# Tuning a nanobody against a Micrococcales S1 motif protein

The starting design is a nanobody that sits across the strands of its target, an S1 motif domain-containing protein from Micrococcales.

Target sequence: MDDQLLVVGDVITATVTRSLPFGVLVEYADVSGLAKGVDGAPGDKLSLRVLEFDSSQRRFSAELA

Starting nanobody: AVQLQASGGGFVQPGGSLRLSCAASGFSVSDYAMGWFRQAPGKEREFVSAIVKLFGRPYYADSVKGRFTISRDNSKNTVYLQMNSLRAEDTATYYCAAIDYEDDDGETKYYWGQGTQVTVSS

This is the structural model for those sequences.
Amino acid sequence: MDDQLLVVGDVITATVTRSLPFGVLVEYADVSGLAKGVDGAPGDKLSLRVLEFDSSQRRFSAELA
Amino acid sequence: AVQLQASGGGFVQPGGSLRLSCAASGFSVSDYAMGWFRQAPGKEREFVSAIVKLFGRPYYADSVKGRFTISRDNSKNTVYLQMNSLRAEDTATYYCAAIDYEDDDGETKYYWGQGTQVTVSS
Repeated sequence: MDDQLLVVGDVITATVTRSLPFGVLVEYADVSGLAKGVDGAPGDKLSLRVLEFDSSQRRFSAELA
Repeated sequence: AVQLQASGGGFVQPGGSLRLSCAASGFSVSDYAMGWFRQAPGKEREFVSAIVKLFGRPYYADSVKGRFTISRDNSKNTVYLQMNSLRAEDTATYYCAAIDYEDDDGETKYYWGQGTQVTVSS
């Protein structure tokens, strides 16, 4: 399920999977990410702007859009 | 054995500075998110700062942003917390932790070091 590219600046809807002290872990199209500086509960949907994407690790960072 | 050793605490007047160190053994500090937490008497342990694995990005609690700086020296396997413009409310025992939240069954795992006392008083 890697037919979708994440590009810096994209706005995506991601689902919160876990809360952390410094943000939330999220998932978008089977790719895991960290949304910094935002609160959320598992299952919440967030509109996020992609800040960084590492294709080798399949990880991204984001902020609220 | 996995160990974290925090040091650098002490007594300082308001407005002063301290640098905390967290030396790690048994793992590489570059392989995990590394964080600083603090606990004042009668309060719960609270997040202060972290440096995450992805791109080495730092994050700060709002109460310390602009005053504290986290950094990592991979050659010494050590994480630092530079604390400037200290205030009385920064008084606490400071703990460093390795934080494992990647590729896991949904559980965040913390590996705690011993604390170092920071006291900010006139």

Numbering is sequential along each chain, with no antibody scheme. The binder's framework residues Phe37 and Phe47 rest on target Pro21, while Phe47 and CDR2's Ala50, Val52 and Tyr59 surround target Phe22. Also in CDR2, Leu54 and Phe55 lie by target Asp54, and Arg57 forms a salt bridge with target Glu52. CDR3 covers target Arg18, Leu20, Phe22 and Leu25, mainly through Tyr101.

All structures and binding outcomes here are computed, not measured. Each trial changes binder residues in the incumbent, meaning the best design so far.

## Trial 1: Lys53→Arg, Pro58→Thr, Asp105→Gly

Binder Lys53 grazes target Gln57, while Pro58 and Asp105 have no lasting contact. The variant is predicted to be about as effective a binder as the start, which remains the incumbent.

Arg53 hydrogen-bonds to target Gln57 but sits near the positive target Arg59, so attraction and repulsion may cancel. Gly105 only brushes target Arg18.

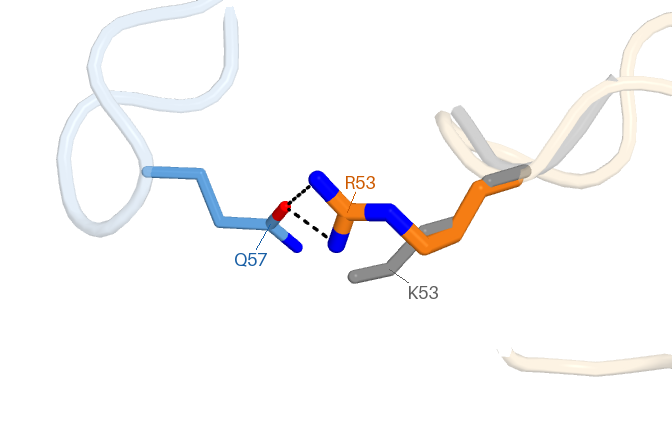
Lys53→Arg beside target Gln57, with the old side chain gray, the new one orange and target residues blue. In every panel, a dashed line is a polar contact in that particular model; the description keeps to bonds found in a majority of the models.

## Trial 2: Arg57→Ile, Ile99→Met, Thr108→Ser

Binder Arg57 pairs with target Glu52, Ile99 skims target Phe22, and Thr108 rests on target Leu20. Predicted engagement with the target fades sharply.

No reliable pose emerges. Losing a polar partner for Glu52 and a methyl group against Leu20 are both plausible costs.

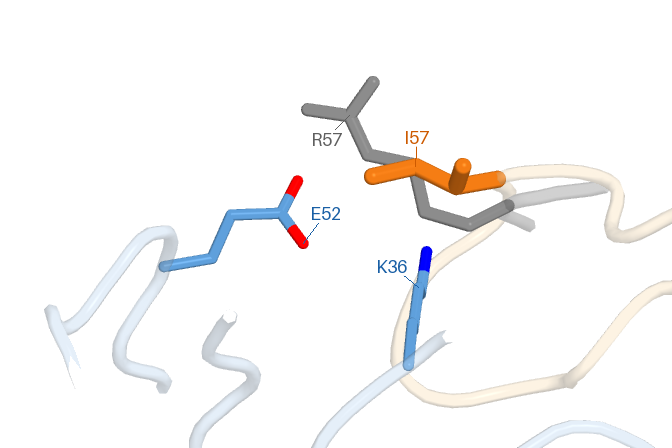
Arg57→Ile, laid onto the earlier design's pose, with target Lys36 and Glu52.

## Trial 3: Val52→Tyr, Tyr110→Leu

Binder Val52 sits against target Phe22, and Tyr110 just reaches target Pro21. The pair is predicted to be highly unfavorable for binding.

The variant cannot be placed with confidence. Tyrosine may crowd the space beside Phe22, though its effect is not isolated.

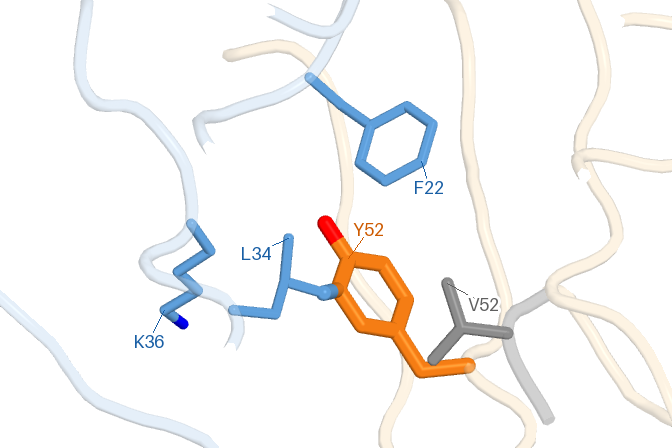
Val52→Tyr with target Phe22, Leu34 and Lys36.

## Trial 4: Tyr59→Thr, Thr108→Pro

Binder Tyr59 leans on target Phe22, and Thr108 on target Leu20. These changes are expected to weaken the complex.

The binding geometry is uncertain. Threonine probably cannot replace an aromatic ring against Phe22, and proline may distort CDR3.

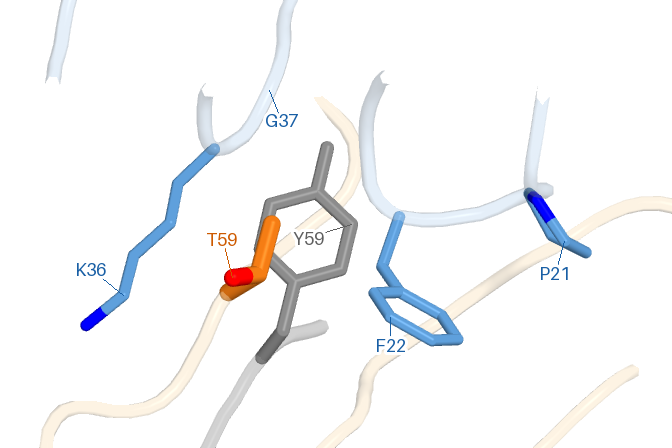
Tyr59→Thr with target Pro21, Phe22, Lys36 and Gly37.

## Trial 5: Lys53→Arg, Arg57→Asn

In CDR2, Lys53 lightly touches target Gln57, and Arg57 holds the salt bridge to target Glu52. The modelled interface binds better, and this variant becomes the incumbent.

Asn57 hydrogen-bonds to target Glu52, and Arg53 to target Gln57. Binder Phe55 gains target Phe60 and Ser61, while Leu54 leaves Phe60. Since Arg53 brought no net gain in trial 1, the compact asparagine is the likelier cause, perhaps letting the loop settle.

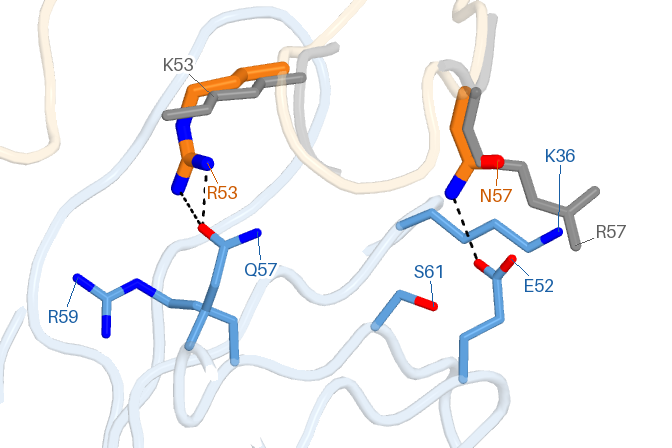
Arg57→Asn and Lys53→Arg with target Lys36, Glu52, Gln57, Arg59 and Ser61.

## Trial 6: Val52→Arg, Asn57→Lys

Binder Val52 contacts target Phe22, and Asn57 bonds to target Glu52. This variant's predicted binding is weaker than the incumbent's.

Arg52 lies against target Leu34 instead, and Lys57 hardly reaches Glu52 despite its opposite charge. Long cationic side chains seem a poor substitute for these short-range contacts.

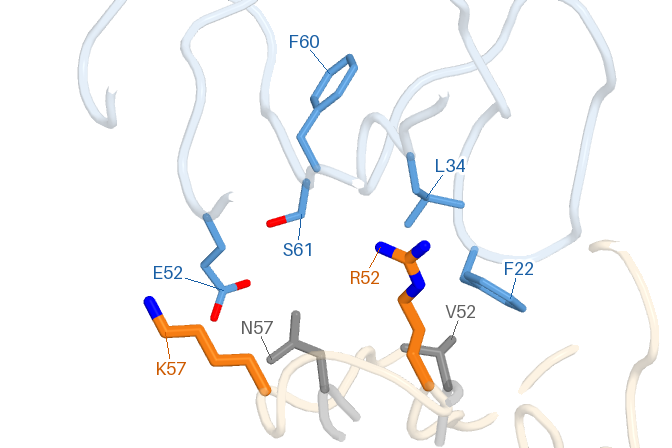
Val52→Arg and Asn57→Lys with target Phe22, Leu34, Glu52, Phe60 and Ser61.

## Trial 7: Arg53→Lys, Asp105→Ser

Binder Arg53 bonds to target Gln57 near target Arg59, while Asp105 has no steady partner. The variant is computed to bind about as well as the incumbent, which stays.

Lys53 loses the hydrogen bond, and target Phe60 passes from binder Phe55 back to Leu54. These details apparently matter little, which further points to Asn57 for trial 5's gain.

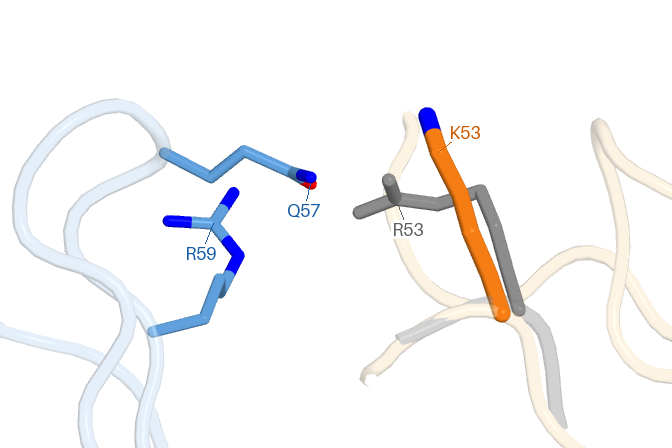
Arg53→Lys with target Gln57 and Arg59.

## Trial 8: Asn57→Arg, Thr108→Ile

Binder Asn57 bonds to target Glu52. In the incumbent, Thr108 both touches target Leu20 and hydrogen-bonds to target Arg18. Engagement is predicted to fade.

Arg57 restores the salt bridge, but binder Phe55 loses target Phe60 and Ser61. Ile108 contacts Arg18 and Leu20 without the hydrogen bond. Either the longer side chain or the missing hydroxyl could be responsible.

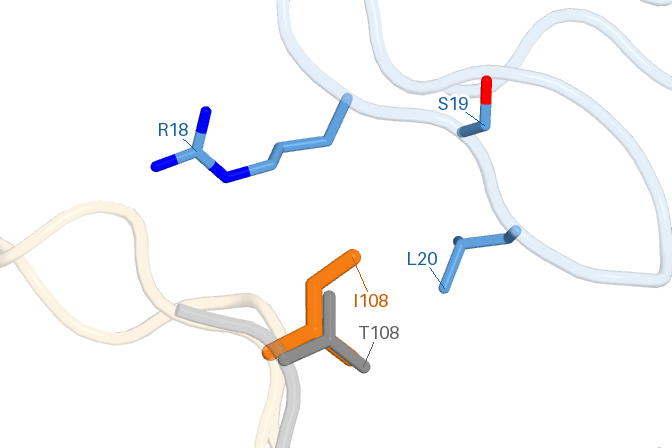
Thr108→Ile with target Arg18, Ser19 and Leu20.

## Trial 9: Leu54→Phe, Tyr59→Trp, Gly106→Pro

Binder Leu54 lies on target Asp54 and Arg59, Tyr59 spans target Phe22, Leu34 and Lys36, and Gly106 makes a backbone hydrogen bond with target Arg18. The combination is unfavorable for predicted binding.

Trp59 retains only Lys36, Pro106 loses the bond, and Phe54 shifts to target Gln57 and Arg59. Binder Phe47 also leaves target Pro21, suggesting that the added bulk or rigidity unseats the nanobody slightly.

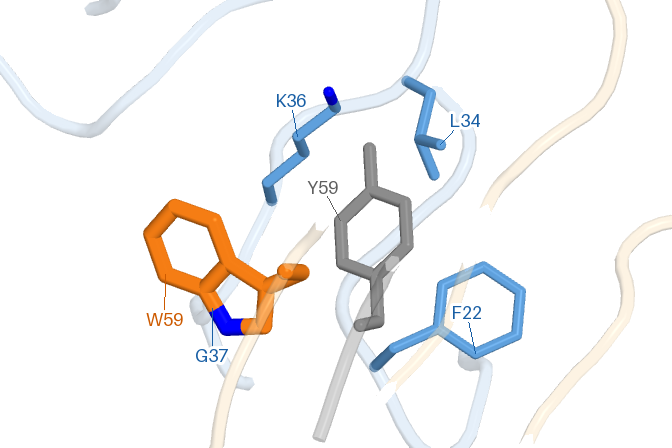
Tyr59→Trp with target Phe22, Leu34, Lys36 and Gly37.

## Trial 10: Asn57→Leu, Tyr101→Phe

Binder Asn57 bonds to target Glu52. Tyr101 covers target Leu20, Phe22 and Leu25 and has a backbone bond with target Arg18. The pair is expected to weaken the complex greatly.

There is no dependable pose to inspect. Leucine is about asparagine's size but cannot hydrogen-bond through its side chain, a plausible cost, although Tyr101's hydroxyl may also matter.

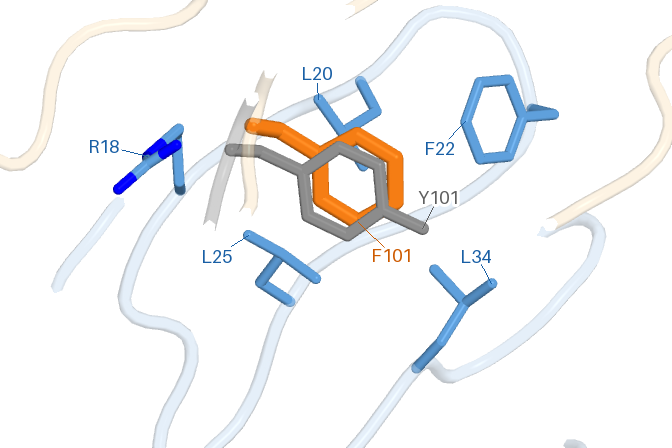
Tyr101→Phe with target Arg18, Leu20, Phe22, Leu25 and Leu34.

## Trial 11: Leu54→Trp, Tyr101→Leu

Binder Leu54 meets target Asp54 and Arg59, while Tyr101 spans target Leu20, Phe22 and Leu25. The modelled interface binds worse.

Leu101 keeps the backbone bond to target Arg18 but covers only Leu20, and Trp54 reaches target Leu25 and Arg59. Binder Gly106 and Thr108 lose their bonds to Arg18. The tyrosine ring may both cover this hydrophobic patch and hold CDR3 in position.

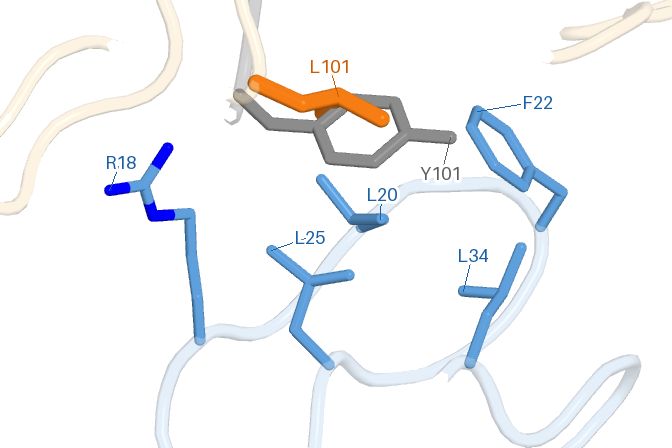
Tyr101→Leu with target Arg18, Leu20, Phe22, Leu25 and Leu34.

## Trial 12: Phe55→Trp, Pro58→Thr, Gly106→Ser

Binder Phe55 lies across target Glu52, Phe53, Asp54, Phe60 and Ser61. Pro58 has no stable contact, and Gly106 has its backbone bond with target Arg18. Predicted binding is far stronger than the incumbent's, so all three changes carry forward.

Trp55 and Ser106 keep the same partners, Thr58 still has none, and binder Asp105 adds a backbone bond to Arg18. A broader ring or altered loop geometry could help, but the contacts do not explain so large a gain.

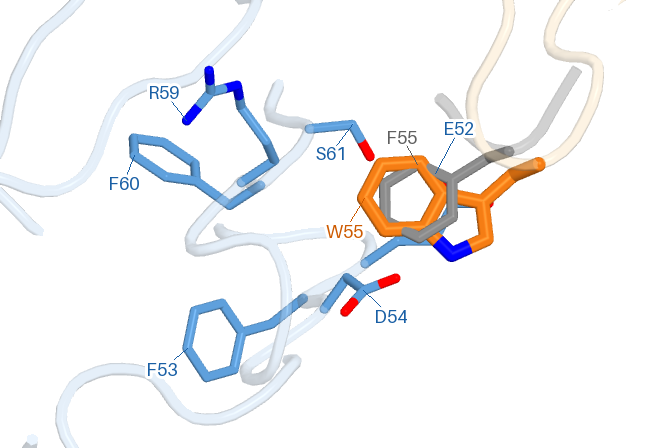
Phe55→Trp with target Glu52, Phe53, Asp54, Arg59, Phe60 and Ser61.

## Trial 13: Val52→Thr, Tyr59→Phe

Both binder residues touch target Phe22, and Tyr59 also meets target Leu34 and Lys36. The variant is predicted to be a stronger binder and becomes the incumbent.

Phe59 keeps these partners, so the hydroxyl looks dispensable. Thr52 only skims Phe22 and Leu34. Binder Leu54 settles against target Asp54 and Gln57, and Trp55 gains target Arg59, so the benefit may come from CDR2 reseating.

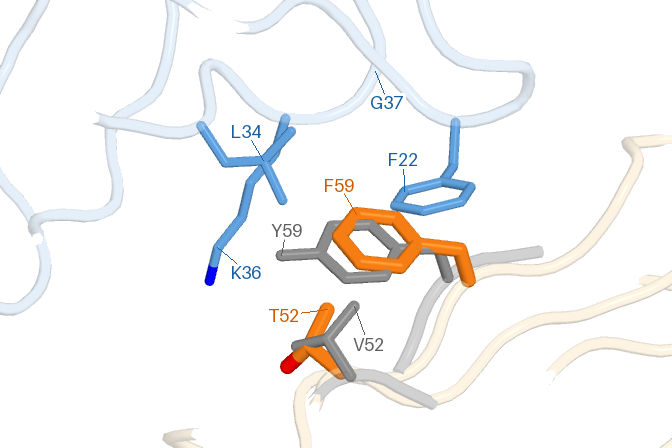
Tyr59→Phe and Val52→Thr with target Phe22, Leu34, Lys36 and Gly37.

## Trial 14: Arg53→Lys, Asn57→Arg

Binder Arg53 bonds to target Gln57, and Asn57 now hydrogen-bonds to both target Lys36 and Glu52. Predicted engagement falls steeply.

Lys53 has no steady contact, and Arg57 pairs with Glu52 alone. Binder Leu54 also loses target Asp54. A neutral amide can link oppositely charged neighbors in a way arginine cannot, which probably explains part of the drop.

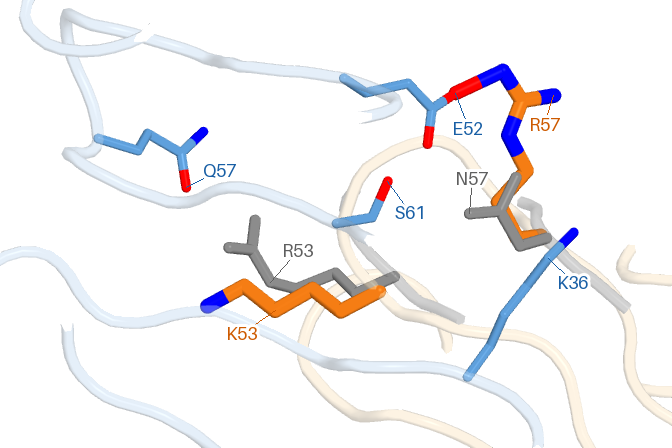
Asn57→Arg and Arg53→Lys with target Lys36, Glu52, Gln57 and Ser61.

## Trial 15: Trp55→Phe, Asn57→Arg, Glu102→Gln

Binder Trp55 covers the strands around target Phe53 and Phe60, Asn57 links target Lys36 and Glu52, and Glu102 lies against target Arg59 with a backbone bond. The set is computed to be very unfavorable for binding.

Phe55 keeps the same partners. Arg57 pairs with Glu52 but brings positive charge near Lys36, and Gln102 switches to target Arg18. Repulsion and CDR3 rearrangement may outweigh a new salt bridge from binder Asp103 to target Arg59.

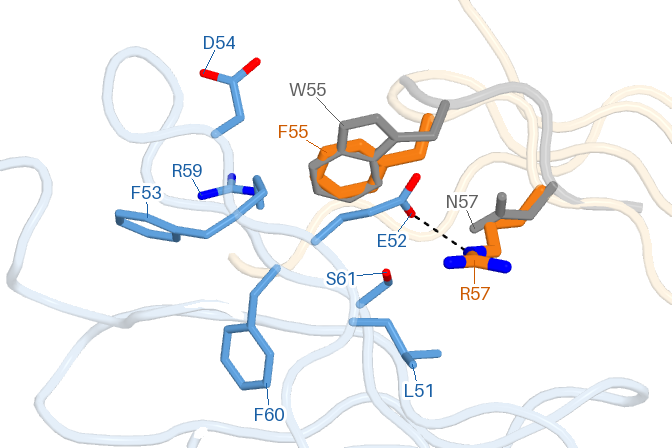
Trp55→Phe and Asn57→Arg with target Leu51 to Asp54 and Arg59 to Ser61.

## Trial 16: Tyr101→Lys, Thr108→Arg

Both binder residues bond to target Arg18 and touch target Leu20, with Tyr101 extending over target Phe22 and Leu25. The changes are expected to weaken the complex severely.

No trustworthy pose results. Positive charges are probably ill suited to a hydrophobic patch bordered by arginine.

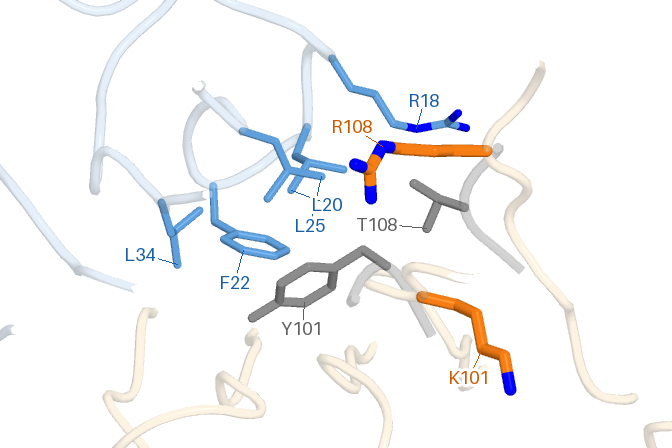
Tyr101→Lys and Thr108→Arg with target Arg18, Leu20, Phe22, Leu25 and Leu34.

## Trial 17: Trp55→Phe, Asp104→Ser

Binder Trp55 spans target Glu52 to Asp54 and Arg59 to Ser61, while Asp104 makes no persistent contact. The modelled interface binds about the same, and the incumbent stays.

Phe55 covers the same residues, though binder Glu107 loses a backbone bond to target Arg18. Either ring seems adequate, which points to the other changes for trial 15's loss and cautions against crediting tryptophan alone in trial 12.

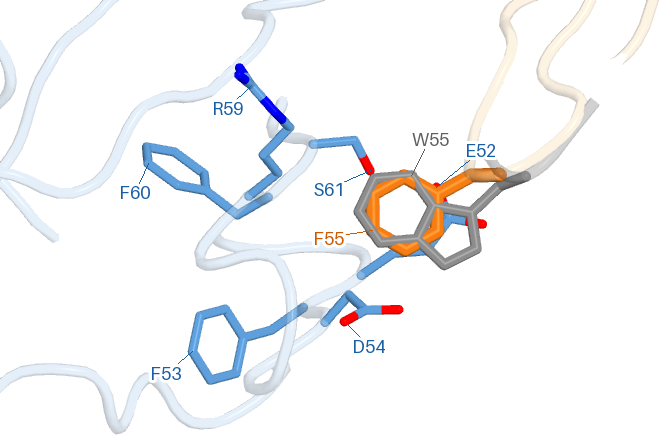
Trp55→Phe with target Glu52, Phe53, Asp54, Arg59, Phe60 and Ser61.

## Trial 18: Asn57→Tyr, Ser106→Asp, Thr108→Leu

Binder Asn57 links target Lys36 and Glu52. Ser106 now only grazes target Arg18, while Thr108 bonds to it and touches target Leu20. Predicted binding is weaker than the incumbent's.

Tyr57 rests on Lys36 but bonds to target Ser61 instead. Asp106 gains a backbone bond to Arg18, while Leu108 offers only packing and binder Tyr101 and Glu107 lose their Arg18 bonds. Disrupting both polar networks is the likely cost.

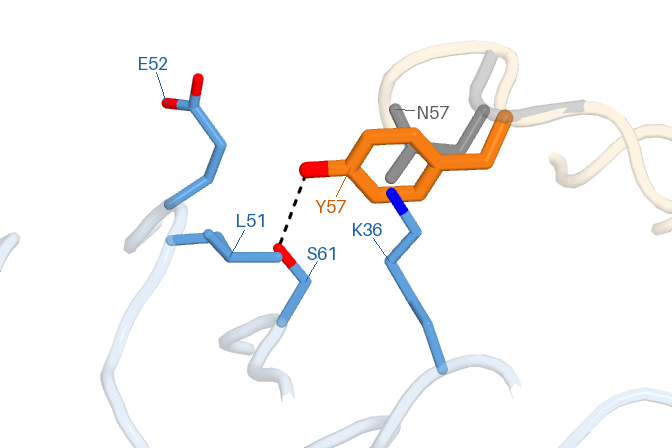
Asn57→Tyr with target Lys36, Leu51, Glu52 and Ser61.

## The final design

The overall best is the trial 13 variant, carrying Val52→Thr, Lys53→Arg, Phe55→Trp, Arg57→Asn, Pro58→Thr, Tyr59→Phe and Gly106→Ser. It is predicted to bind far better than the start, with a confidently modelled interface.

Final sequence: AVQLQASGGGFVQPGGSLRLSCAASGFSVSDYAMGWFRQAPGKEREFVSAITRLWGNTFYADSVKGRFTISRDNSKNTVYLQMNSLRAEDTATYYCAAIDYEDDDSETKYYWGQGTQVTVSS

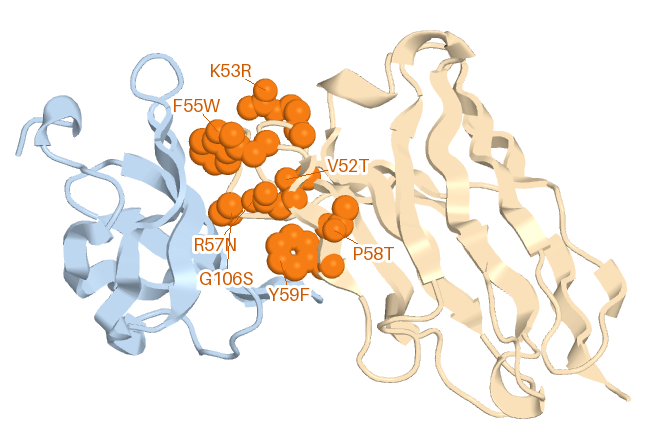
The final complex, with the target pale blue, the binder pale orange and side chains that differ from the start as orange spheres.

## What this target wants from a binder

The predictions favor aromatic cover for the target's hydrophobic patch of Leu20, Pro21, Phe22, Leu25 and Leu34. Binder Phe37, Phe47, Tyr101 and Phe59 (or tyrosine there) supply it, with a small valine or threonine at binder position 52. On the neighboring strands, they favor leucine at binder position 54 and either phenylalanine or tryptophan at 55.

Near the target's charges, they favor compact, neutral hydrogen bonders: binder Asn57 between target Lys36 and Glu52, and binder Thr108 at target Arg18, supported by CDR3 backbone bonds. Binder Glu102 holds the contact with target Arg59, while binder positions 104 and 105 appear tolerant.

The predictions argue against cationic or hydrophobic residues at binder position 57, even when a salt bridge results. They also disfavor bulk at binder positions 52 and 54, threonine or tryptophan at 59, and replacing Tyr101 or Thr108. Every trial combines changes, so each single-position preference remains an inference.